# An antibody Fv against a DUF3830 family protein

Let's begin with a tyrosine. It sits in a loop of our target, a DUF3830 family protein from Alphaproteobacteria, and both chains of our starting antibody close around it. Every structure and binding outcome here comes from prediction, not measurement.

Our target: MSEQGPDFLRVGLRRRGVSVRLKLRWDRSPRTCAAVCRRLPVEDQIWHAKYASNEVYALLPAWEADPPLEWACAYPGPGDLMYIPHPPGLLAKDEGARLVDLAYFYERGNNLYGPFGPAIGSIFATMTSVEDVEAMAEACHDVWFNGLKDERLFIEPE

Our starting Fv: VH: EVKLVESGGGLVQPGGSLRLSCATSGFTFSGDHMAWVRQPPGKALEWLAFILSQFQFLTTDYSASVKGRFTISRDNSQSILYLQMNTLRAEDSATYYCARSNHDDWGMDYWGQGTLVTVSA VL: QVLMTQTPLSLPVSLGDQASISCRSSQSFQRPRRPMLIEWYLQKPGQSPKLLIYKAIKQESGVPDRFSGSGSGTDFTLKISRVEAEDLGVYYCFQDEFGHHTFGGGTKLEIK

A model of the two together, with the target as the first chain:
């Protein structure tokens, strides 16, 4: 019996009722997968990137030390789920609030950008179905075009 | 009600410095983006800088005309936006507006009344 | 740097006319699944600018239905179906997509 965890995640938009099944990449990002699986499930305020990325994300208070960079990338593609650590002091109050950014990318043309310039993160889950990714992309585009509207991003083991 | 009030404008000599403030109320300041825009007398609007919300990592950017001389910053605890203007030139003479950009829609939907800066020897 | 070229510079009208103001970008806004970040503002004499249209086509809250935005690629248009006296002033387009954001030069809507 494997101790690593589930083979799949589900990522979705709670209010819009759309989700996608992603494969956890234990083969490429084992420590990141393990760290994320210890925090799941996630359901939190959704955010959408303004510039340069077709990305929806949740910002979480860190729950353990960041894993090392694994399968690192600054140019994620459709259906990628990425772990992006952020240093303390990004929020107005610096009360030990080191953040973890769990980001889903729904389209091509991403170029990660953070408060200190170009950013890089660990891809730890990838698409299983083009149709599901395209349906999720339509819903994420609606988040961008029509606003957040009380939408919540969820990530759960499957 | 959303309200933005600029202050700190005035007469300054070339090479001098000014710090503009924008006091805000009626919205969750830390969750929205802010910008500075200026308008020289009788001329077009000119975007100067933005600073994004804390949920967009306080990202800043500047127009080429002010980059390296002006600094945008925010105090989310006091709900105040700032523009530090250094090495002022005659062409910086303008009315300076602060504006809010809503995090959902991203347009500059609320503007202050403006504060006048005059750079003259 | 993206240039936003507005035409005309001055647009004389009679009340009740249709009005059309053009804004041309030096770079194309065509990207898959990304709204075009083009905005239109009205500045009345002695007042701060007011947002009319955002994301190229969306009306800001409280803006009359007679205002509409359209366009794609490099060409964007603000239309006023029936000009009223409160519509007079200077109109600016604004791009919020590429690097350093830029206003157009302005179009003055005025009575003939």
């Amino acid at each position: 019996m494997s101790e690593q965890g589930p083979d799949f995640l589900r990522v979705g938009l709670r209010r819009r009722g759309v989700s996608v099944r992603l494969k956890l990449r234990w083969d490429r990002s084992p420590r990141t997968c393990a760290a994320v699986c210890r925090r799941l499930p996630v359901e939190d305020q959704i955010w959408h990137a303004k510039y340069a990325s077709n990305e929806v994300y949740a910002l979480l208070p860190a729950w353990e030390a960041d894993p090392p960079l694994e399968w690192a990338c600054a140019y994620p593609g459709p259906g990628d789920l990425m772990y992006i650590p952020h240093p303390p002091g990004l929020l107005a109050k610096d009360e030990g609030a080191r953040l973890v950014d769990l980001a889903y990318f729904y389209e091509r043309g991403n170029n990660l950008y953070g408060p200190f310039g170009p950013a890089i993160g660990s891809i730890f889950a990838t698409m299983t179905s083009v149709e599901d990714v395209e349906a999720m992309a339509e819903a994420c585009h609606d988040v961008w075009f029509n606003g957040l509207k009380d939408e919540r991003l969820f990530i759960e083991p499957e | 009600e959303v309200k933005l009030v600029e202050s700190g404008g005035g007469l300054v000599q070339p090479g001098g410095s000014l710090r503009l403030s924008c006091a805000t109320s009626g919205f969750t300041f830390s969750g929205d983006h802010m910008a500075w825009v200026r308008q020289p007398p009788g001329k077009a609007l000119e975007w100067l800088a933005f600073i994004l919300s804390q949920f967009q990592f306080l990202t800043t950017d500047y127009s080429a005309s002010v980059k390296g001389r002006f600094t945008i910053s925010r105090d989310n605890s006091q709900s105040i936006l700032y523009l530090q203007m250094n090495t002022l030139r005659a062409e910086d003479s303008a009315t300076y507006y602060c504006a809010r950009s809503n995090h959902d829609d991203w347009g500059m939907d609320y503007w202050g009344q403006g504060t006048l800066v005059t750079v003259s020897a | 740097q993206v240039l936003m070229t507005q035409t005309p510079l001055s647009l004389p009208v009679s009340l009740g006319d249709q009005a059309s103001i053009s804004c041309r970008s030096s770079q194309s806004f065509q990207r898959p699944r990304r709204p075009m970040l083009i905005e239109w503002y009205l500045q009345k004499p002695g007042q701060s600018p007011k947002l009319l249209i955002y994301k190229a086509i969306k009306q800001e809250s409280g803006v009359p239905d007679r205002f509409s935005g359209s366009g794609s690629g490099t060409d964007f248009t603000l239309k006023i179906s029936r000009v009223e006296a409160e519509d007079l002033g200077v109109y600016y387009c604004f791009q919020d997509e590429f690097g350093h954001h830029t206003f157009g030069g302005g179009t003055k809507l005025e009575i003939k």

Numbering is sequential along each chain. Antibody residues are marked heavy or light; all others, like that tyrosine, Tyr51, are the target's. Each variant is built on and compared with the best design so far, the incumbent.

## Around Tyr51 and Lys50

We start with threonine in place of heavy Phe50, which rests against Tyr51, and phenylalanine in place of heavy Leu58, which grazes Leu90. Here's what the pair does: it leaves predicted affinity about unchanged. The threonine hardly reaches Tyr51, while the phenylalanine meets Leu91 and Ala92, so loss and gain may cancel. The incumbent stays.

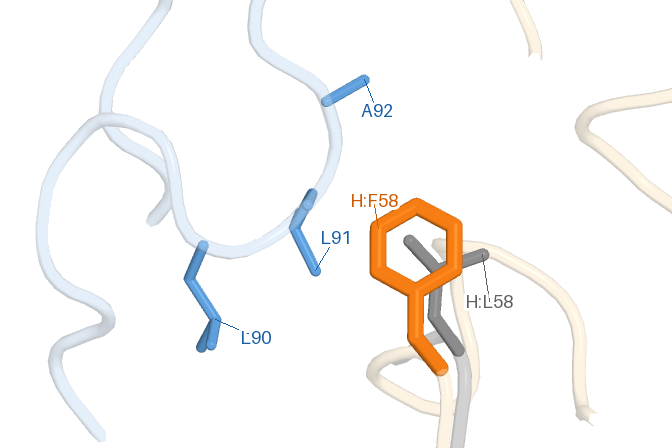
Phenylalanine (orange) in place of heavy Leu58 (gray), with the target's Leu90, Leu91 and Ala92 in blue. The close-ups each come from a single predicted structure, whose polar contacts are dashed; the text goes by what most predictions agree on, which may be fewer bonds.

Next comes isoleucine in place of heavy Leu52, against Tyr51; glutamine in place of heavy Ser101, brushing Lys50; and serine in place of light Arg33, which salt-bridges Glu138 and leans on His141. After these substitutions, the binder is predicted to bind far more loosely. No reliable pose emerges, so we can only suspect the salt bridge, which serine cannot make.

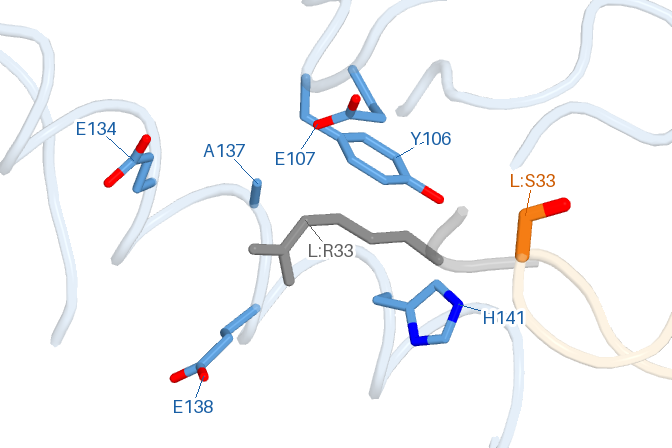
Serine in place of light Arg33, near Glu138 and His141.

In CDR-L3, take tryptophan in place of light Glu97, which skims Tyr51, and lysine in place of light Phe98, which has no lasting contact. For this pair, the model expects binding to rise. Both new side chains lie against Tyr51, and the lysine also reaches Tyr113. Covering those rings plausibly outweighs a lost hydrogen bond from light His101 to Tyr51. We carry both forward.

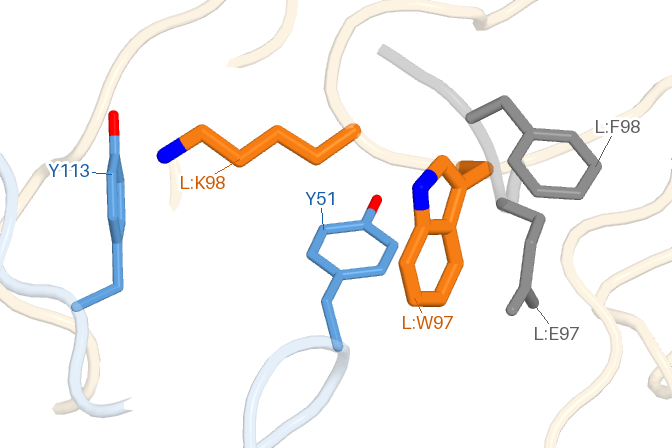
Tryptophan and lysine in place of light Glu97 and Phe98, by Tyr51 and Tyr113, with the old binder overlaid on the new pose.

Now consider threonine in place of heavy Asp104, which contacts Gly147 and hydrogen-bonds the Leu148 backbone, and tyrosine in place of light Asp96, which salt-bridges Lys50 and hydrogen-bonds Tyr51. The prediction on this target: severe impairment. The tyrosine touches both partners but offers no charge, and the threonine loses the backbone bond. Leaving Lys50 without its counter-charge may be costly.

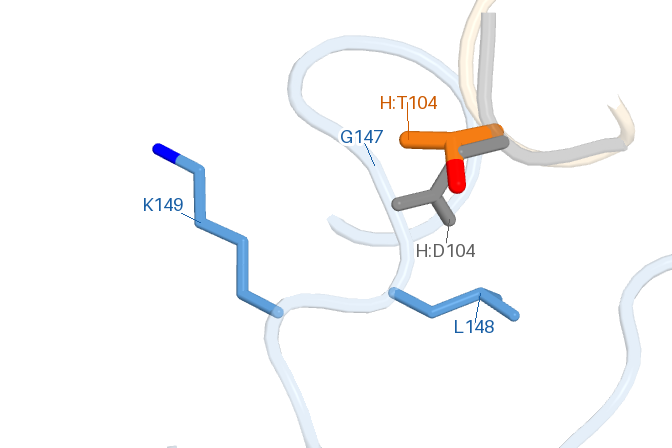
Threonine in place of heavy Asp104, beside Gly147, Leu148 and Lys149.

## CDR-H2 and the light chain's hold on the helix

Try arginine in place of heavy Phe57, nestled among Leu59, His86, Leu90 and Pro115, and valine in place of light Lys58, which lies along Phe145 and hydrogen-bonds Asn146. On the matter of this pair, predicted binding suffers badly. We have no trustworthy pose, but a charge probably fits that largely nonpolar patch poorly, and valine's side chain cannot hydrogen-bond.

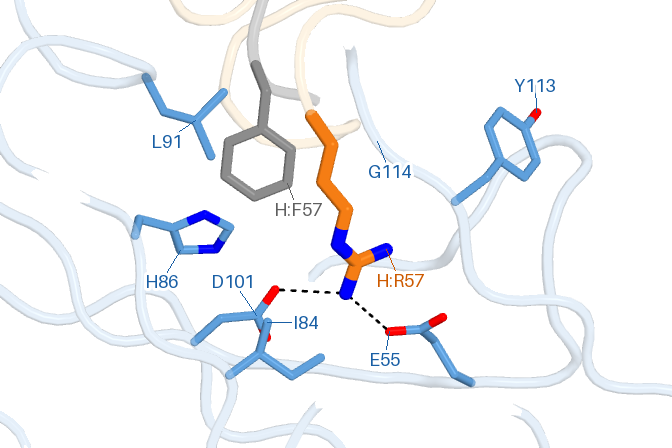
Arginine in place of heavy Phe57, near Ile84, His86 and Leu91.

The next variant has proline in place of heavy Phe55, against Trp47 and Leu59; glutamate in place of heavy Gln56, hydrogen-bonded to the His48 backbone; and lysine in place of light Arg34, bonded to Asn54 and Tyr106. If we introduce all three, what we see is tighter predicted binding. Proline keeps its neighbours and a backbone bond to Tyr57, now also packing there. Glutamate hydrogen-bonds Tyr57, and lysine adds a bond to His141. Any of these could help, and all enter the incumbent.

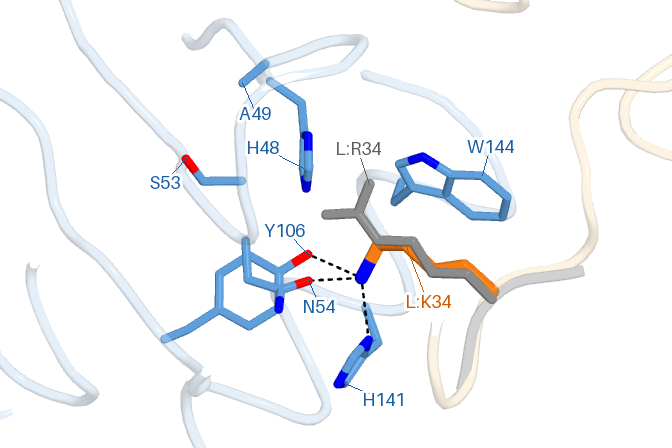
Lysine in place of light Arg34, among Asn54, Tyr106, His141 and Trp144.

Then we put threonine in place of heavy Glu56, that partner of Tyr57, and tryptophan in place of light Arg31, which hydrogen-bonds the Lys50 backbone. Here's what this does: it lowers computed affinity. Tryptophan finds Tyr51, Ser53 and Gly109, but threonine seems too short to bond Tyr57, and heavy Pro55 loses packing too.

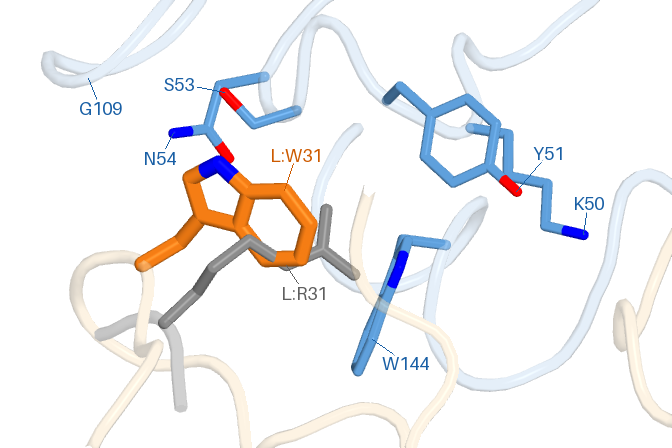
Tryptophan in place of light Arg31, near Tyr51, Ser53 and Gly109.

What about isoleucine in place of heavy Leu52, still on Tyr51, with phenylalanine in place of light Lys58, still on Phe145 and Asn146? After both, we expect far looser binding. The model settles on no convincing pose, so contacts cannot explain it. Isoleucine branches nearer the backbone than leucine and might fit awkwardly.

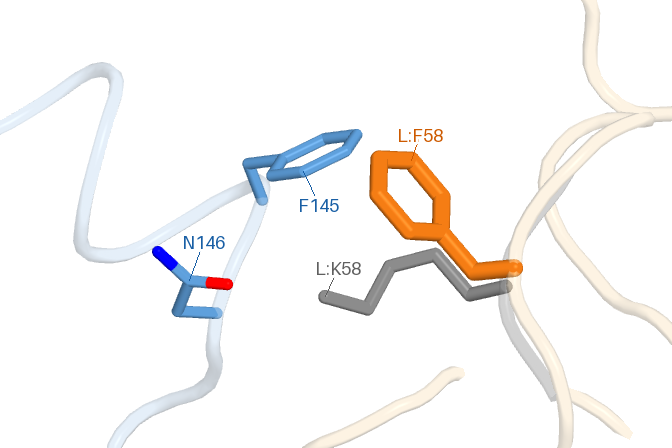
Phenylalanine in place of light Lys58, by Phe145 and Asn146, with the variant overlaid on the incumbent's pose.

Now pair phenylalanine in place of light Lys58 with leucine in place of heavy Gly31, which just reaches Trp47. For this combination, the model expects binding to fall steeply. Leucine meets Trp47 and phenylalanine meets Phe145, but the Asn146 hydrogen bond disappears, the pose shifts, and heavy Pro55 loses its bond to Tyr57. The added bulk may displace existing contacts.

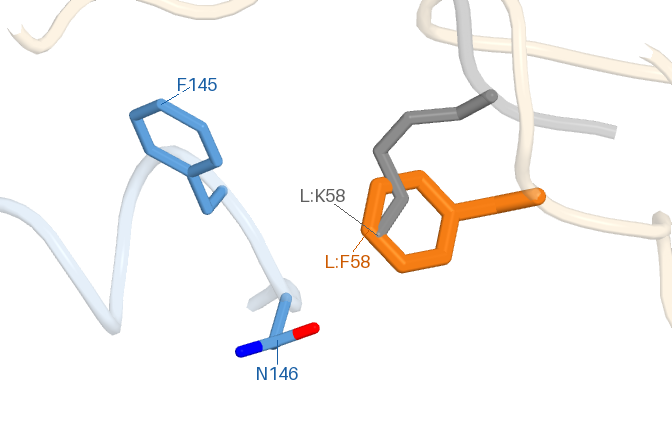
Phenylalanine in place of light Lys58, beside Phe145 and Asn146.

## The Leu91 patch and Trp144

Here we have leucine in place of heavy Gln54, against Leu91 and Leu99; asparagine in place of heavy Asp104, bonded to Leu148; and glycine in place of light Lys34, bonded to Asn54, Tyr106 and His141. The prediction on this target: probably a wash. Leucine adds Leu90, while the other two give up their hydrogen bonds. Either better packing compensates or those bonds matter little. We keep the incumbent.

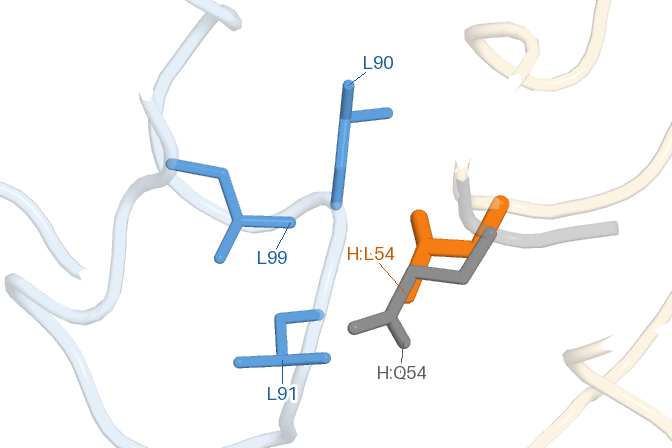
Leucine in place of heavy Gln54, with Leu90, Leu91 and Leu99.

Next is isoleucine in place of heavy Gln54, on those same leucines, and phenylalanine in place of heavy Trp106, against Ala49, Lys50 and Trp144. As for this pair, modelled binding improves. Isoleucine touches Leu91, phenylalanine retains Lys50 and Trp144, and heavy Glu56 gains a bond to the Lys50 backbone. A nonpolar residue may suit the leucine patch, or the smaller ring may seat better. Both go forward.

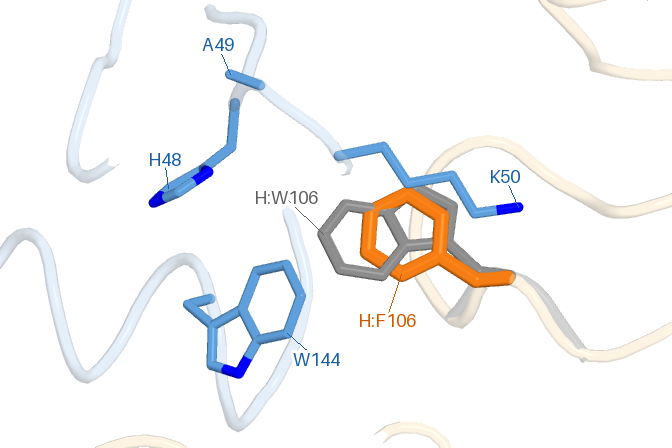
Phenylalanine in place of heavy Trp106, near Ala49, Lys50 and Trp144.

In CDR-L1, take tyrosine in place of light Arg33, the partner of Glu138, and tryptophan in place of light Lys34, bonded to Asn54, Tyr106 and His141. If we introduce these, we see looser predicted binding. Tyrosine contacts Glu107 and His141, and tryptophan keeps Asn54 and Trp144. The rings apparently cannot repay the lost salt bridge and hydrogen bonding.

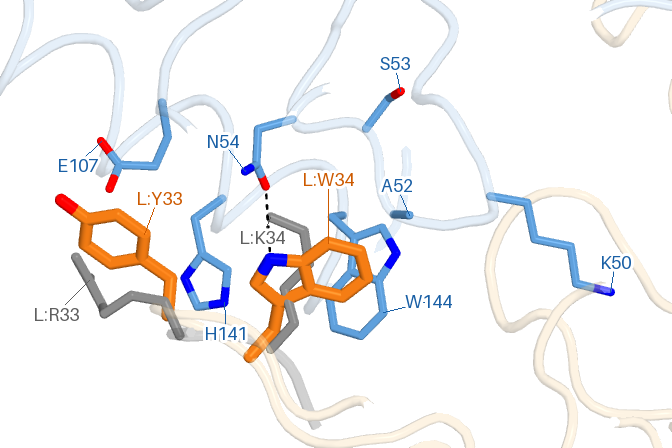
Tyrosine and tryptophan in place of light Arg33 and Lys34, near Asn54, Glu107, His141 and Trp144.

## CDR-H3 and its neighbouring loops

Consider glutamine in place of heavy Ser101, at the edge of Lys50, with histidine in place of light Arg33, on Glu138 and His141. Here's what they do: they sharply lower predicted affinity. Glutamine gains nothing at Lys50, and histidine only brushes the target. Losing the Glu138 salt bridge is again a plausible cause.

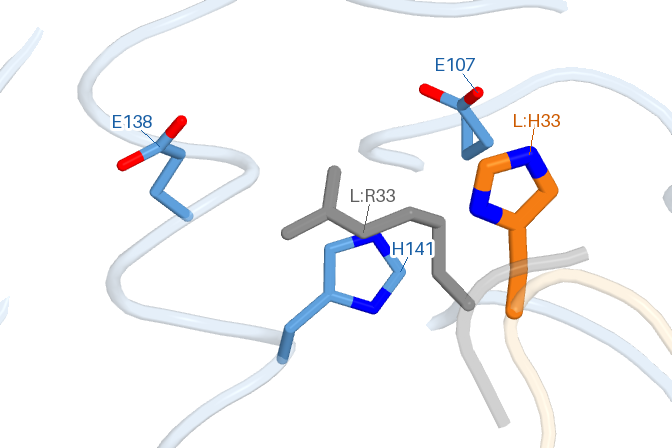
Histidine in place of light Arg33, with Glu107, Glu138 and His141.

Now we put asparagine in place of heavy Ser101, still grazing Lys50, and tyrosine in place of heavy Asp104, on Gly147 and Leu148. After these, the binder is expected to hold much more loosely. Asparagine scarcely meets Lys50, tyrosine touches Leu148 without the backbone bond, and heavy Pro55 loses Trp47 and its Tyr57 bond. Larger CDR-H3 residues may disturb how the whole heavy chain sits.

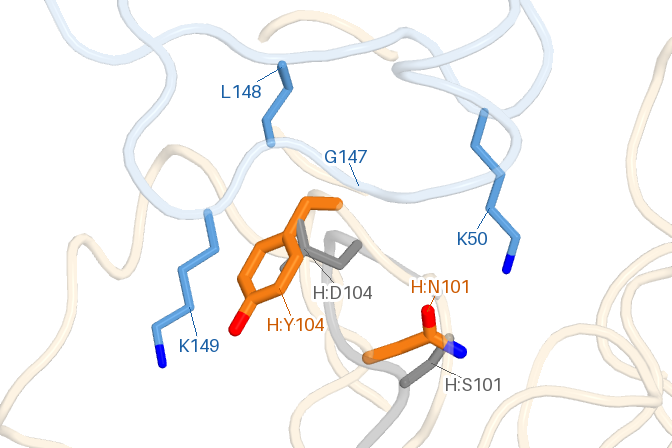
Asparagine and tyrosine in place of heavy Ser101 and Asp104, near Lys50, Gly147 and Leu148.

Take leucine in place of heavy Phe57, now among Ile84, His86, Pro87 and Pro115; glutamine in place of heavy Phe106, on Lys50 and Trp144; and methionine in place of light Lys34, with its hydrogen bonds around Asn54. For this set, the model expects binding to fall. Leucine trades Ile84 and Pro87 for Leu90, glutamine makes no stable contact, and methionine packs without hydrogen-bonding. The missing rings are reasonable suspects.

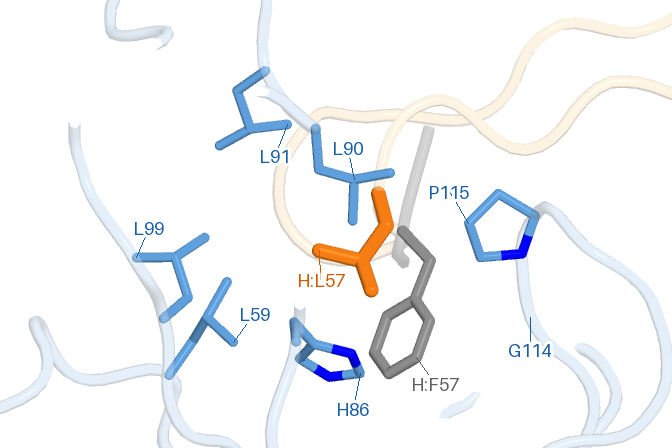
Leucine in place of heavy Phe57, near His86, Leu90 and Pro115.

Another variant restores glutamine in place of heavy Glu56, bonded to Lys50 and Tyr57, and arginine in place of light Lys34, bonded to Asn54, Tyr106 and His141. It also has leucine in place of light Lys98, against Tyr51 and Tyr113. The prediction on this target: major impairment. Glutamine keeps its bonds, but arginine loses those to Tyr106 and His141, leucine loses Tyr113, and CDR-H2 packing rearranges. These losses may add up.

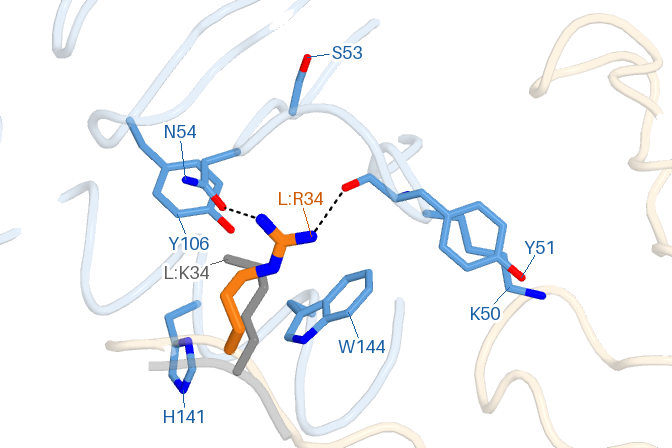
Arginine in place of light Lys34, among Tyr51, Asn54, Tyr106 and His141.

## The whole interface

Our best design is therefore the incumbent with heavy Ile54, Pro55, Glu56 and Phe106, and light Lys34, Trp97 and Lys98. It is predicted to bind far better than the start, with a confidently modelled interface.

Its sequence: VH: EVKLVESGGGLVQPGGSLRLSCATSGFTFSGDHMAWVRQPPGKALEWLAFILSIPEFLTTDYSASVKGRFTISRDNSQSILYLQMNTLRAEDSATYYCARSNHDDFGMDYWGQGTLVTVSA VL: QVLMTQTPLSLPVSLGDQASISCRSSQSFQRPRKPMLIEWYLQKPGQSPKLLIYKAIKQESGVPDRFSGSGSGTDFTLKISRVEAEDLGVYYCFQDWKGHHTFGGGTKLEIK

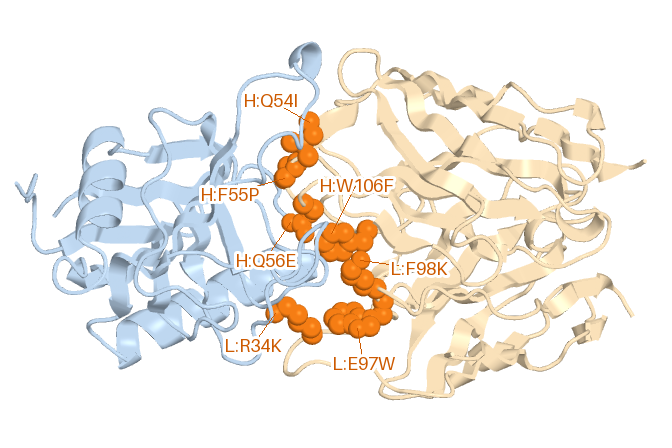
The final complex, target pale blue and binder pale orange, with substituted side chains as orange spheres.

So what does this target want? Substitutions always came in groups, so each positional lesson is an inference. The predictions favor surrounding Tyr51 with rings and long side chains, through heavy Leu52 and light Trp97 and Lys98. They favor complementary charges, with light Asp96 facing Lys50 and light Arg33 facing Glu138. Along the helix, they favor lysines that both pack and hydrogen-bond, at light 58 and, less certainly, light 34.

On the heavy chain, they favor a nonpolar residue at 54, proline and a long hydrogen-bonding side chain at 55 and 56 against Tyr57, and aromatic rings at 57 and 106. And they favor avoiding extra bulk at heavy 101 and 104, isoleucine at heavy 52, a charge at heavy 57, and any trade of those salt bridges for aromatic packing.